# Mutating a minibinder against BTBD19

The target was human BTB/POZ domain-containing protein 19 (BTBD19).

Target sequence: MEPLGLVVHGKAEPFSAALRSLVNNPRYSDVCFVVGQERQEVFAHRCLLACRCNFFQRLLGTEPGPGVPSPVVLSTVPTEAFLAVLEFLYTNSVKLYRHSVLEVLTAAVEYGLEELRELCLQFVVKVLDVDLVCEALQVAVTFGLGQLQERCVAFIEAHSQEALRTRGFLELSAAALLPLLRSDKLCVDEAELVRAARSWARVGAAVLERPVAEVAAPVVKELRLALLAPAELSALEEQNRQEPLIPVEQIVEAWKCHALRRGDEARGAPCRRRRGTLPREHHRFLDLSFK

Starting binder sequence: SKIVFIRIWAWRHSPERIIRYAWEEAREYAEEGYEVWIFIYGGTEEELRRIFEALKELLEKAGLKVRIEIKDGYIEIEARE

Here is the predicted structure of the unmutated complex.
Amino acid sequence: MEPLGLVVHGKAEPFSAALRSLVNNPRYSDVCFVVGQERQEVFAHRCLLACRCNFFQRLLGTEPGPGVPSPVVLSTVPTEAFLAVLEFLYTNSVKLYRHSVLEVLTAAVEYGLEELRELCLQFVVKVLDVDLVCEALQVAVTFGLGQLQERCVAFIEAHSQEALRTRGFLELSAAALLPLLRSDKLCVDEAELVRAARSWARVGAAVLERPVAEVAAPVVKELRLALLAPAELSALEEQNRQEPLIPVEQIVEAWKCHALRRGDEARGAPCRRRRGTLPREHHRFLDLSFK
Amino acid sequence: SKIVFIRIWAWRHSPERIIRYAWEEAREYAEEGYEVWIFIYGGTEEELRRIFEALKELLEKAGLKVRIEIKDGYIEIEARE
Repeated sequence: MEPLGLVVHGKAEPFSAALRSLVNNPRYSDVCFVVGQERQEVFAHRCLLACRCNFFQRLLGTEPGPGVPSPVVLSTVPTEAFLAVLEFLYTNSVKLYRHSVLEVLTAAVEYGLEELRELCLQFVVKVLDVDLVCEALQVAVTFGLGQLQERCVAFIEAHSQEALRTRGFLELSAAALLPLLRSDKLCVDEAELVRAARSWARVGAAVLERPVAEVAAPVVKELRLALLAPAELSALEEQNRQEPLIPVEQIVEAWKCHALRRGDEARGAPCRRRRGTLPREHHRFLDLSFK
Repeated sequence: SKIVFIRIWAWRHSPERIIRYAWEEAREYAEEGYEVWIFIYGGTEEELRRIFEALKELLEKAGLKVRIEIKDGYIEIEARE
């Protein structure tokens, strides 16, 4: 008969505080990270990293040689975000801040830290605002974070005009912009959306060193040109001649929709008015679902 | 051994700049004895394929021991001398 035992627990906070004191502490350290653009040295402890994180177990899995710890360079993660990851690994808790949470989330995804990822996601949603949402959407699309993507799209739908004017919007990838342009709930007049798309494509053209039309090609079919008034379509044609953005064929289809009054046979999303926008006189021929 | 991790957001740079930067960083760090890991996220499938093919050719021509994979939405590179 085996003796019965009882599991007993010490106080959690003194235990956590002791481990927290080892974060970036050279005492007992056996690995040194060189972190960020500043190349700041961050000291760490292999046993804690490897037992808490499979990424670090893989990375640090070779036996250490005698002598000096091998450096690990993490050139693109900010020091603050990396220290937050270490604090979580050492203590199972971390304080999150709006200014750094997307970088912590990125690191959590890259290092396979599922619990930290979920905690960061919850925090991002809580602190989401107009100036953060596009960057958060980009992270969500980049890493396939479907729940965060849905929340970011919903936030932008509720704050459409403000969000489209942010630097974060202009810096979106084409893949991140597509969910926005596909949304029936994007509460922005289509003429304004075309202008926003042109501004976006100009920034992308400068960054990617490609013509505006090539940058815009992945997304322009999501612009609902049939919703433009004839005067707006005419202005778009003149702008397109000076700075091509949209294929002529797409503009021609919009003219056909107006000329033929084809509301009942419209091809799905491209003719459907975005919800929350005011109906205009020329829309009544394009979308019979107004009923 | 020494290790370096490099992350590149493909939508923020031209493919030509990504290729040059990744090539230069891999070569420089590998010459200093580092095992080099490069992750290139985002960009279109066409852009990632172009970057993949160019870097594979350049890194193999340089004589580095390289593993390069194109995964769903990103390129992963491991290189060393």

All structures and effects on binding described here were predicted by a computational model, not measured.

## Design 1: R12Y, Y74R, E76W

Given R12Y, Y74R and E76W, the binder was predicted to bind far worse, so the starting sequence remained the working design. Loop residue Arg12 had grazed target Val207, and tyrosine only brushed Glu171, Val207 and Leu208. On the binder's fourth strand, Arg74 gained a hydrogen bond to the backbone of target Phe143, and Trp76 lay against target Arg58. However, binder Lys2 lost its packing against target Pro71, and Ile3 its backbone hydrogen bond to that proline. This fraying may have mattered, but no single mutation could be blamed.

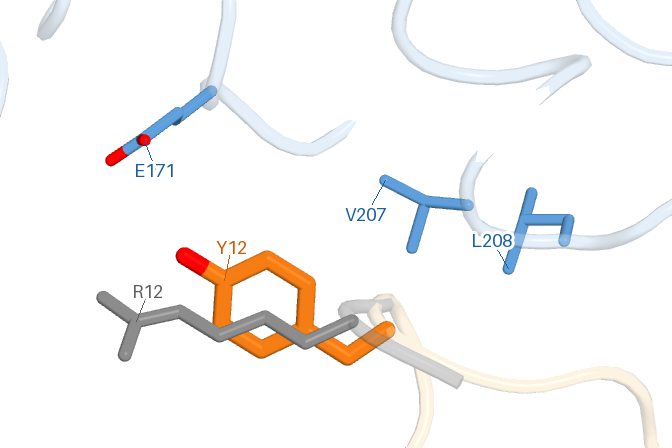
R12Y beside target Glu171, Val207 and Leu208, with the old side chain gray, the new one orange and target residues blue. In every panel, a dashed line is a polar contact in that particular model; the discussion ignores those that don't recur across predictions.

## Design 2: S1L, F5L

With S1L and F5L, the modelled complex seemed about as tightly bound, and neither was kept. Binder residue 1 hydrogen-bonded to target Ser70 through its backbone with either side chain. On the first strand, Leu5 preserved phenylalanine's packing against target Phe55 and Leu74 and added Leu59, though it lost the backbone pairing with Ser75. This hydrophobic patch apparently accepted an aliphatic side chain in place of a ring.

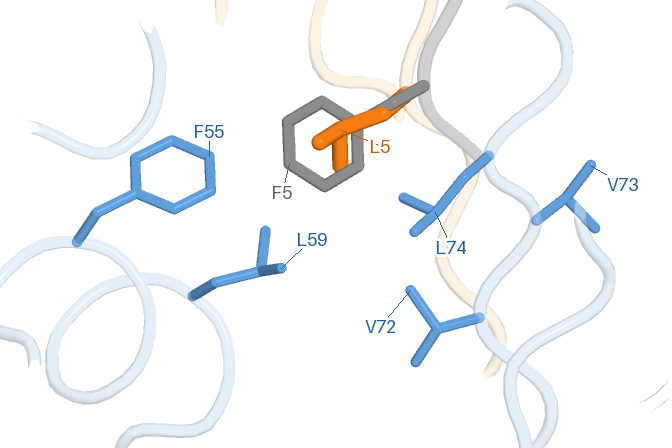
F5L with target Phe55, Leu59, Val72, Val73 and Leu74.

## Design 3: A10L, Y74T, E76W

The A10L, Y74T, E76W variant was predicted to associate about as readily as the working design and was set aside. Leu10, in a binder loop, merely skimmed target Leu208, as alanine had. Position 74 made no lasting contact as tyrosine or threonine, and Trp76 lost glutamate's marginal contact with target Arg58. The added hydrophobic bulk evidently found little to lean on.

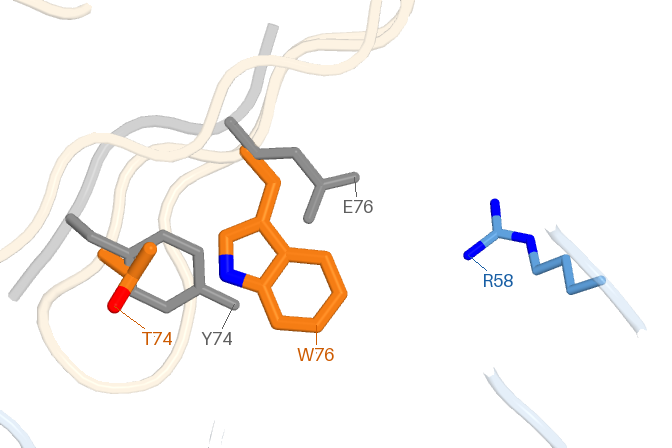
E76W and Y74T with target Arg58.

## Design 4: R67E

Our model estimated that R67E left binding essentially unchanged, and it was not retained. Arg67, on the binder's third strand, had sat near target Arg58. Glutamate removed that pairing of positive charges but formed no stable salt bridge in its place, suggesting that the repulsion had cost little.

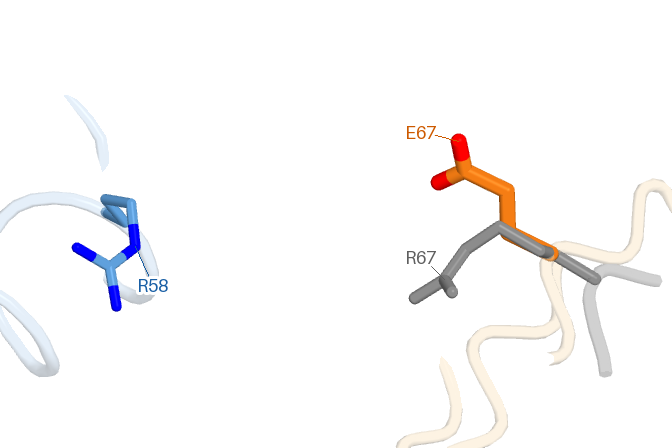
R67E with target Arg58.

## Design 5: I3F, Y74T

The I3F, Y74T variant's predicted grip was tighter than before, and it became the working design. On the first strand, Phe3 kept isoleucine's packing against target Leu59 and its backbone bonds to Pro71 and Val73, while losing contact with Val72. Position 74 stayed off the interface.

Binder Arg7 gained a salt bridge to target Glu103, but that had also appeared in designs that did not improve. The larger ring may have suited Leu59, although the contacts did not clearly explain the gain and neither mutation was tested alone.

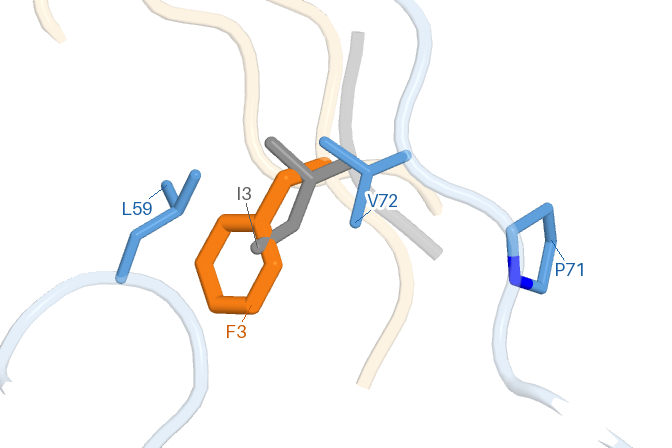
I3F with target Leu59, Pro71 and Val72.

## Design 6: F3I, R17K, E76D

Once given F3I, R17K and E76D, the binder was expected to bind much worse, and the mutations were discarded. Ile3 retained the contacts with target Leu59, Pro71 and Val73. Lys17, on the first helix, formed a salt bridge to target Glu209 just as arginine had, and neither acid at position 76 engaged the target. These unchanged contacts left the large drop unexplained.

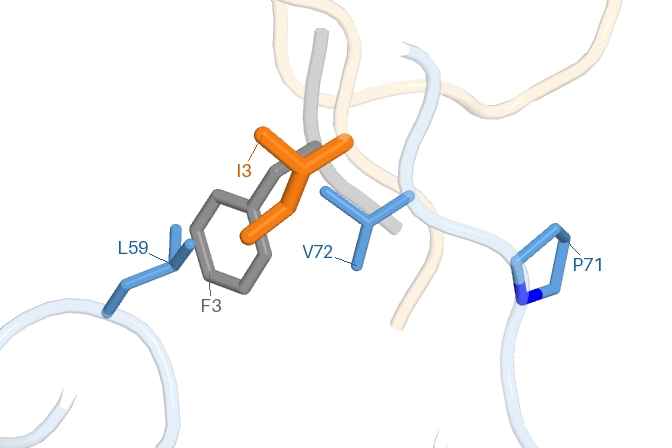
F3I with target Leu59, Pro71 and Val72.

## Design 7: K2T, F3I, F39R

With K2T, F3I and F39R, the computed complex seemed slightly more tightly bound, and all three entered the working design. Thr2 rested against target Ser70 and Val72, whereas lysine had lain on Pro71. Ile3 still met target Leu59 but gave up its backbone bond to Pro71, whose backbone now bonded to binder Tyr34.

On the binder's second strand, Phe39 had made no persistent contact, while arginine just reached the oppositely charged target Glu110. Nearby, binder Trp37 settled against target Phe55 and Arg58. The small gain may have come from this combined adjustment, and isoleucine at position 3 was evidently acceptable in this setting.

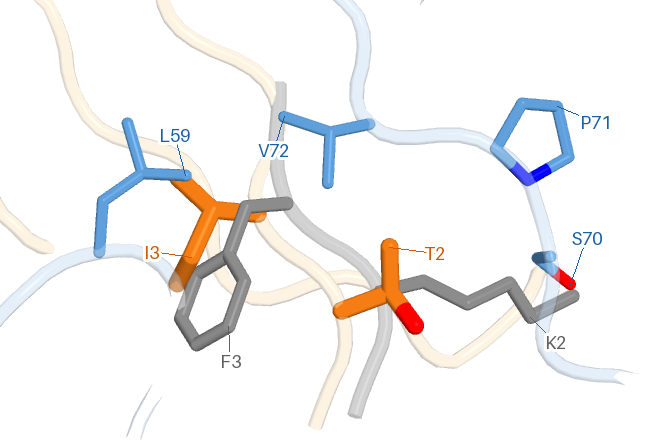
F3I and K2T with target Leu59, Ser70, Pro71 and Val72.

## Design 8: R20A, T44S, R67E

The variant carrying R20A, T44S and R67E associated, in the model, about as readily as the working design, which stayed in place. Binder positions 20, in the first helix, and 44, in a loop, had no stable target partners before or after. Glu67 again removed the like charge near target Arg58. Binder Arg12 gained a salt bridge and other contacts with target Glu171, while binder Tyr29 lost its hydrogen bond to target Arg39, changes that may have offset each other.

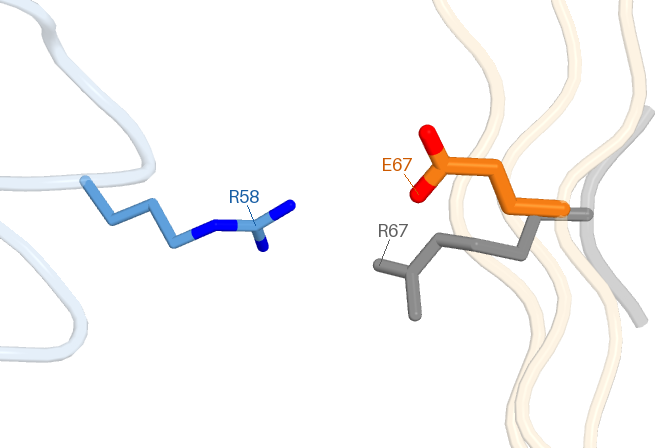
R67E with target Arg58.

## Design 9: T44S

Our model estimated that T44S alone made no real difference to binding, so threonine stayed. Neither side chain engaged the target from this loop, which probably made the methyl group irrelevant. Elsewhere, binder Ser14 gained a hydrogen bond to target Glu209, but binder Glu16 approached that same acid and Arg7 stopped packing against target Thr76.

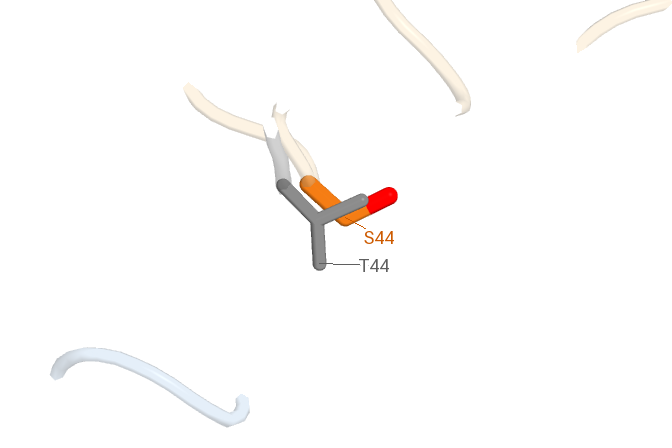
T44S, with no target residue near enough to be drawn.

## Design 10: T2K, R7M, E76W

The T2K, R7M, E76W variant's modelled grip was far looser than before, and it was dropped. From the first strand, Arg7 had formed salt bridges with target Glu103 and Glu110 and a hydrogen bond with Thr76. Methionine lay against Thr76 and Glu110 and bonded to Thr76 through its backbone, but had no charge to offer the acids. Lys2 lost threonine's contact with target Val72, binder Tyr34 lost its bond to target Pro71, and Trp76 found no partner.

Losing the salt bridges was the likeliest cause, since Lys2 and Trp76 had both been tolerated earlier, but R7M was never isolated.

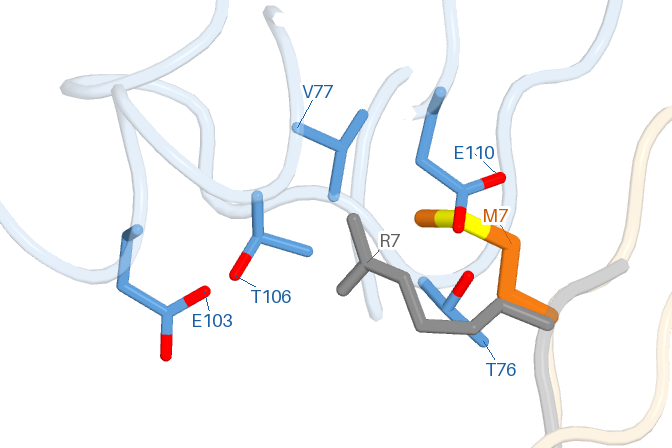
R7M with target Thr76, Val77, Glu103, Thr106 and Glu110.

## Design 11: F52L

Given F52L, the binder was predicted to bind much as before, and the mutation was not carried forward. Position 52, in the second helix, stayed hydrophobic and made no sustained target contact either way. Binder Tyr34 picked up target Ser70, while Trp11 and Tyr41 slipped off target Thr142, with little apparent net effect.

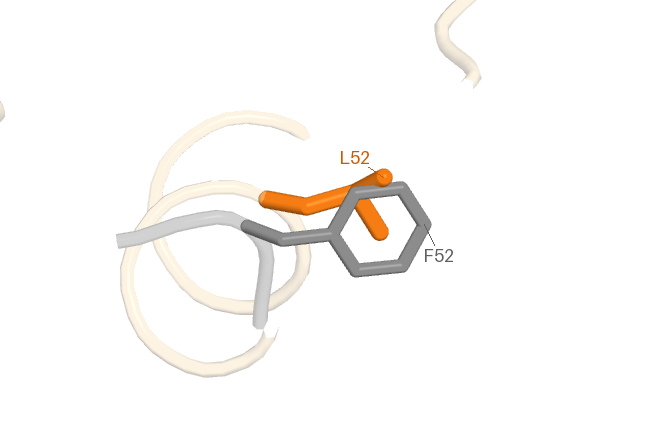
F52L, with no target residue close enough to show.

## Design 12: I3V, S14V

With I3V and S14V, the predicted complex seemed about as tightly bound, leaving the working design unchanged. The smaller Val3 still reached target Leu59 and paired with the Val73 backbone. In the loop before the first helix, Val14 nestled against target Leu208 and Arg210, where serine had only brushed Leu208 and Glu209. Any benefit may have been cancelled as binder Thr2 left target Val72 and binder Tyr29 lost its bond to target Arg39.

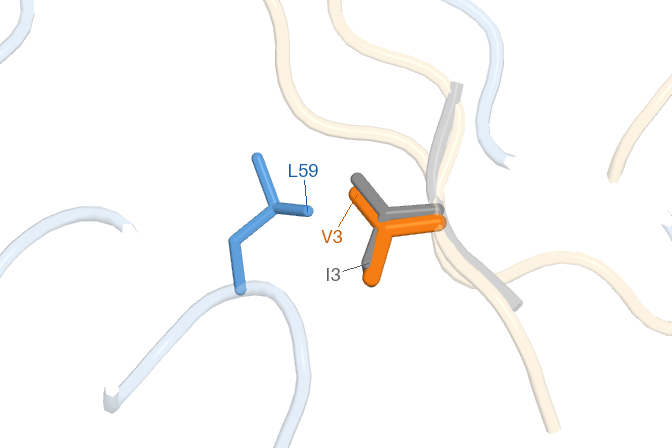
I3V with target Leu59.

## Design 13: V36I, E47Q, R67E

The V36I, E47Q, R67E variant was computed to associate slightly more readily than the working design, and replaced it. Position 36, on the second strand, remained out of contact with the target. Glu47, on the second helix, had bridged to target Arg210 in the starting complex but no longer did so, and neutral glutamine lightly touched Leu208. Glu67 removed the like charge beside target Arg58, though that had not helped previously.

New hydrogen bonds joined binder Trp11 to the backbone of target Glu171 and binder Ser14 to target Glu209. The gain may therefore have been indirect, and could not be assigned to one mutation.

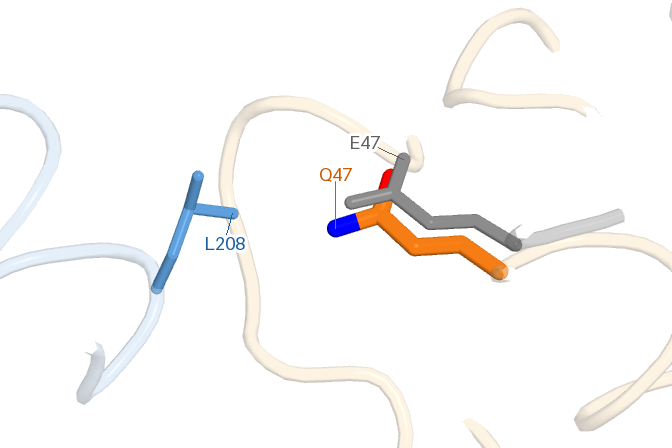
E47Q with target Leu208.

## Design 14: P15Q

By our model's estimate, P15Q did not appreciably change binding, and proline was retained. Pro15, at the start of the first helix, had grazed target Arg210, whereas glutamine held no contact. The bond from binder Ser14 to target Glu209 and the salt bridge from binder Glu16 to target Arg210 both disappeared, suggesting that these polar contacts contributed little.

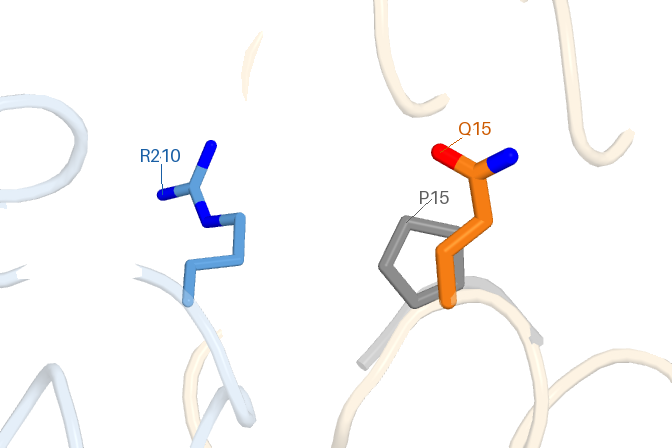
P15Q with target Arg210.

## Design 15: W9E

The W9E variant's predicted grip was neither clearly tighter nor looser, and it was not adopted. Trp9, on the first strand, had lain against target Thr106 and Phe143, and glutamate engaged neither. Binder Trp11 also lost contacts with target Thr142 and Glu171. New packing of binder Arg7 against target Glu110 and Pro15 against target Arg210 may have compensated, but the contacts did not fully explain why so large a ring was dispensable.

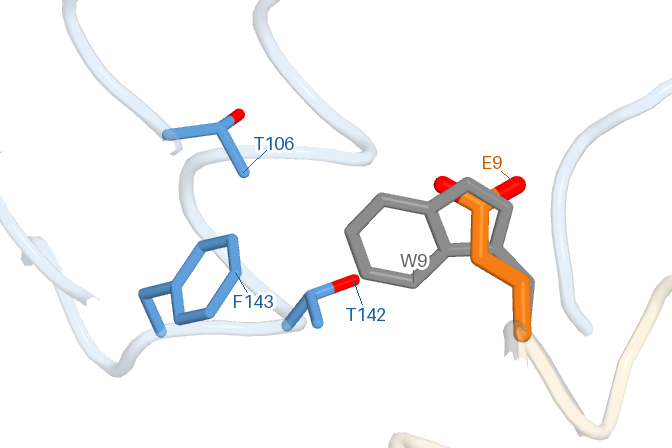
W9E with target Thr106, Thr142 and Phe143.

## What the predictions favored

Design 13 was the best overall, with far better predicted binding than the start and a confidently modelled interface. It carried K2T, V36I, F39R, E47Q, R67E and Y74T.

Final binder sequence: STIVFIRIWAWRHSPERIIRYAWEEAREYAEEGYEIWIRIYGGTEEQLRRIFEALKELLEKAGLKVEIEIKDGTIEIEARE

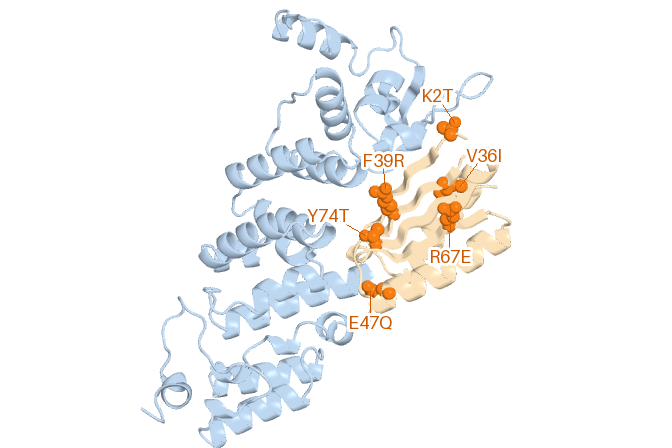
The whole final complex, with the target pale blue, the binder pale orange and side chains that differ from the start as orange spheres.

The predictions favored a binder whose first strand paired with the target backbone at Val73 and Ser75 and presented hydrophobic side chains to Phe55, Leu59 and Leu74. Phenylalanine, isoleucine or valine could serve at binder position 3, depending on the accompanying mutations, and phenylalanine or leucine at position 5. Position 7 appeared to need a positive charge, with arginine spanning target Glu103 and Glu110.

Around this strand, binder Trp37 covered target Phe55, Arg58 and Leu59, Tyr41 met target Glu110, Thr142 and Phe143, and Trp11 lay against target Gln138, Thr142 and Ser173. These aromatics were never mutated, so their importance rested on contacts alone. Binder positions 9, 15, 44, 52 and 67 each tolerated the single substitution tried.

The predictions argued against removing the charge at position 7 and, more tentatively, against loosening the binder's N-terminal hold on target Ser70 to Val72 without replacement contacts. Tryptophan at position 76 never featured in an improvement, and even conservative mutations, combined as F3I, R17K and E76D, could sharply weaken predicted binding while the contacts looked intact.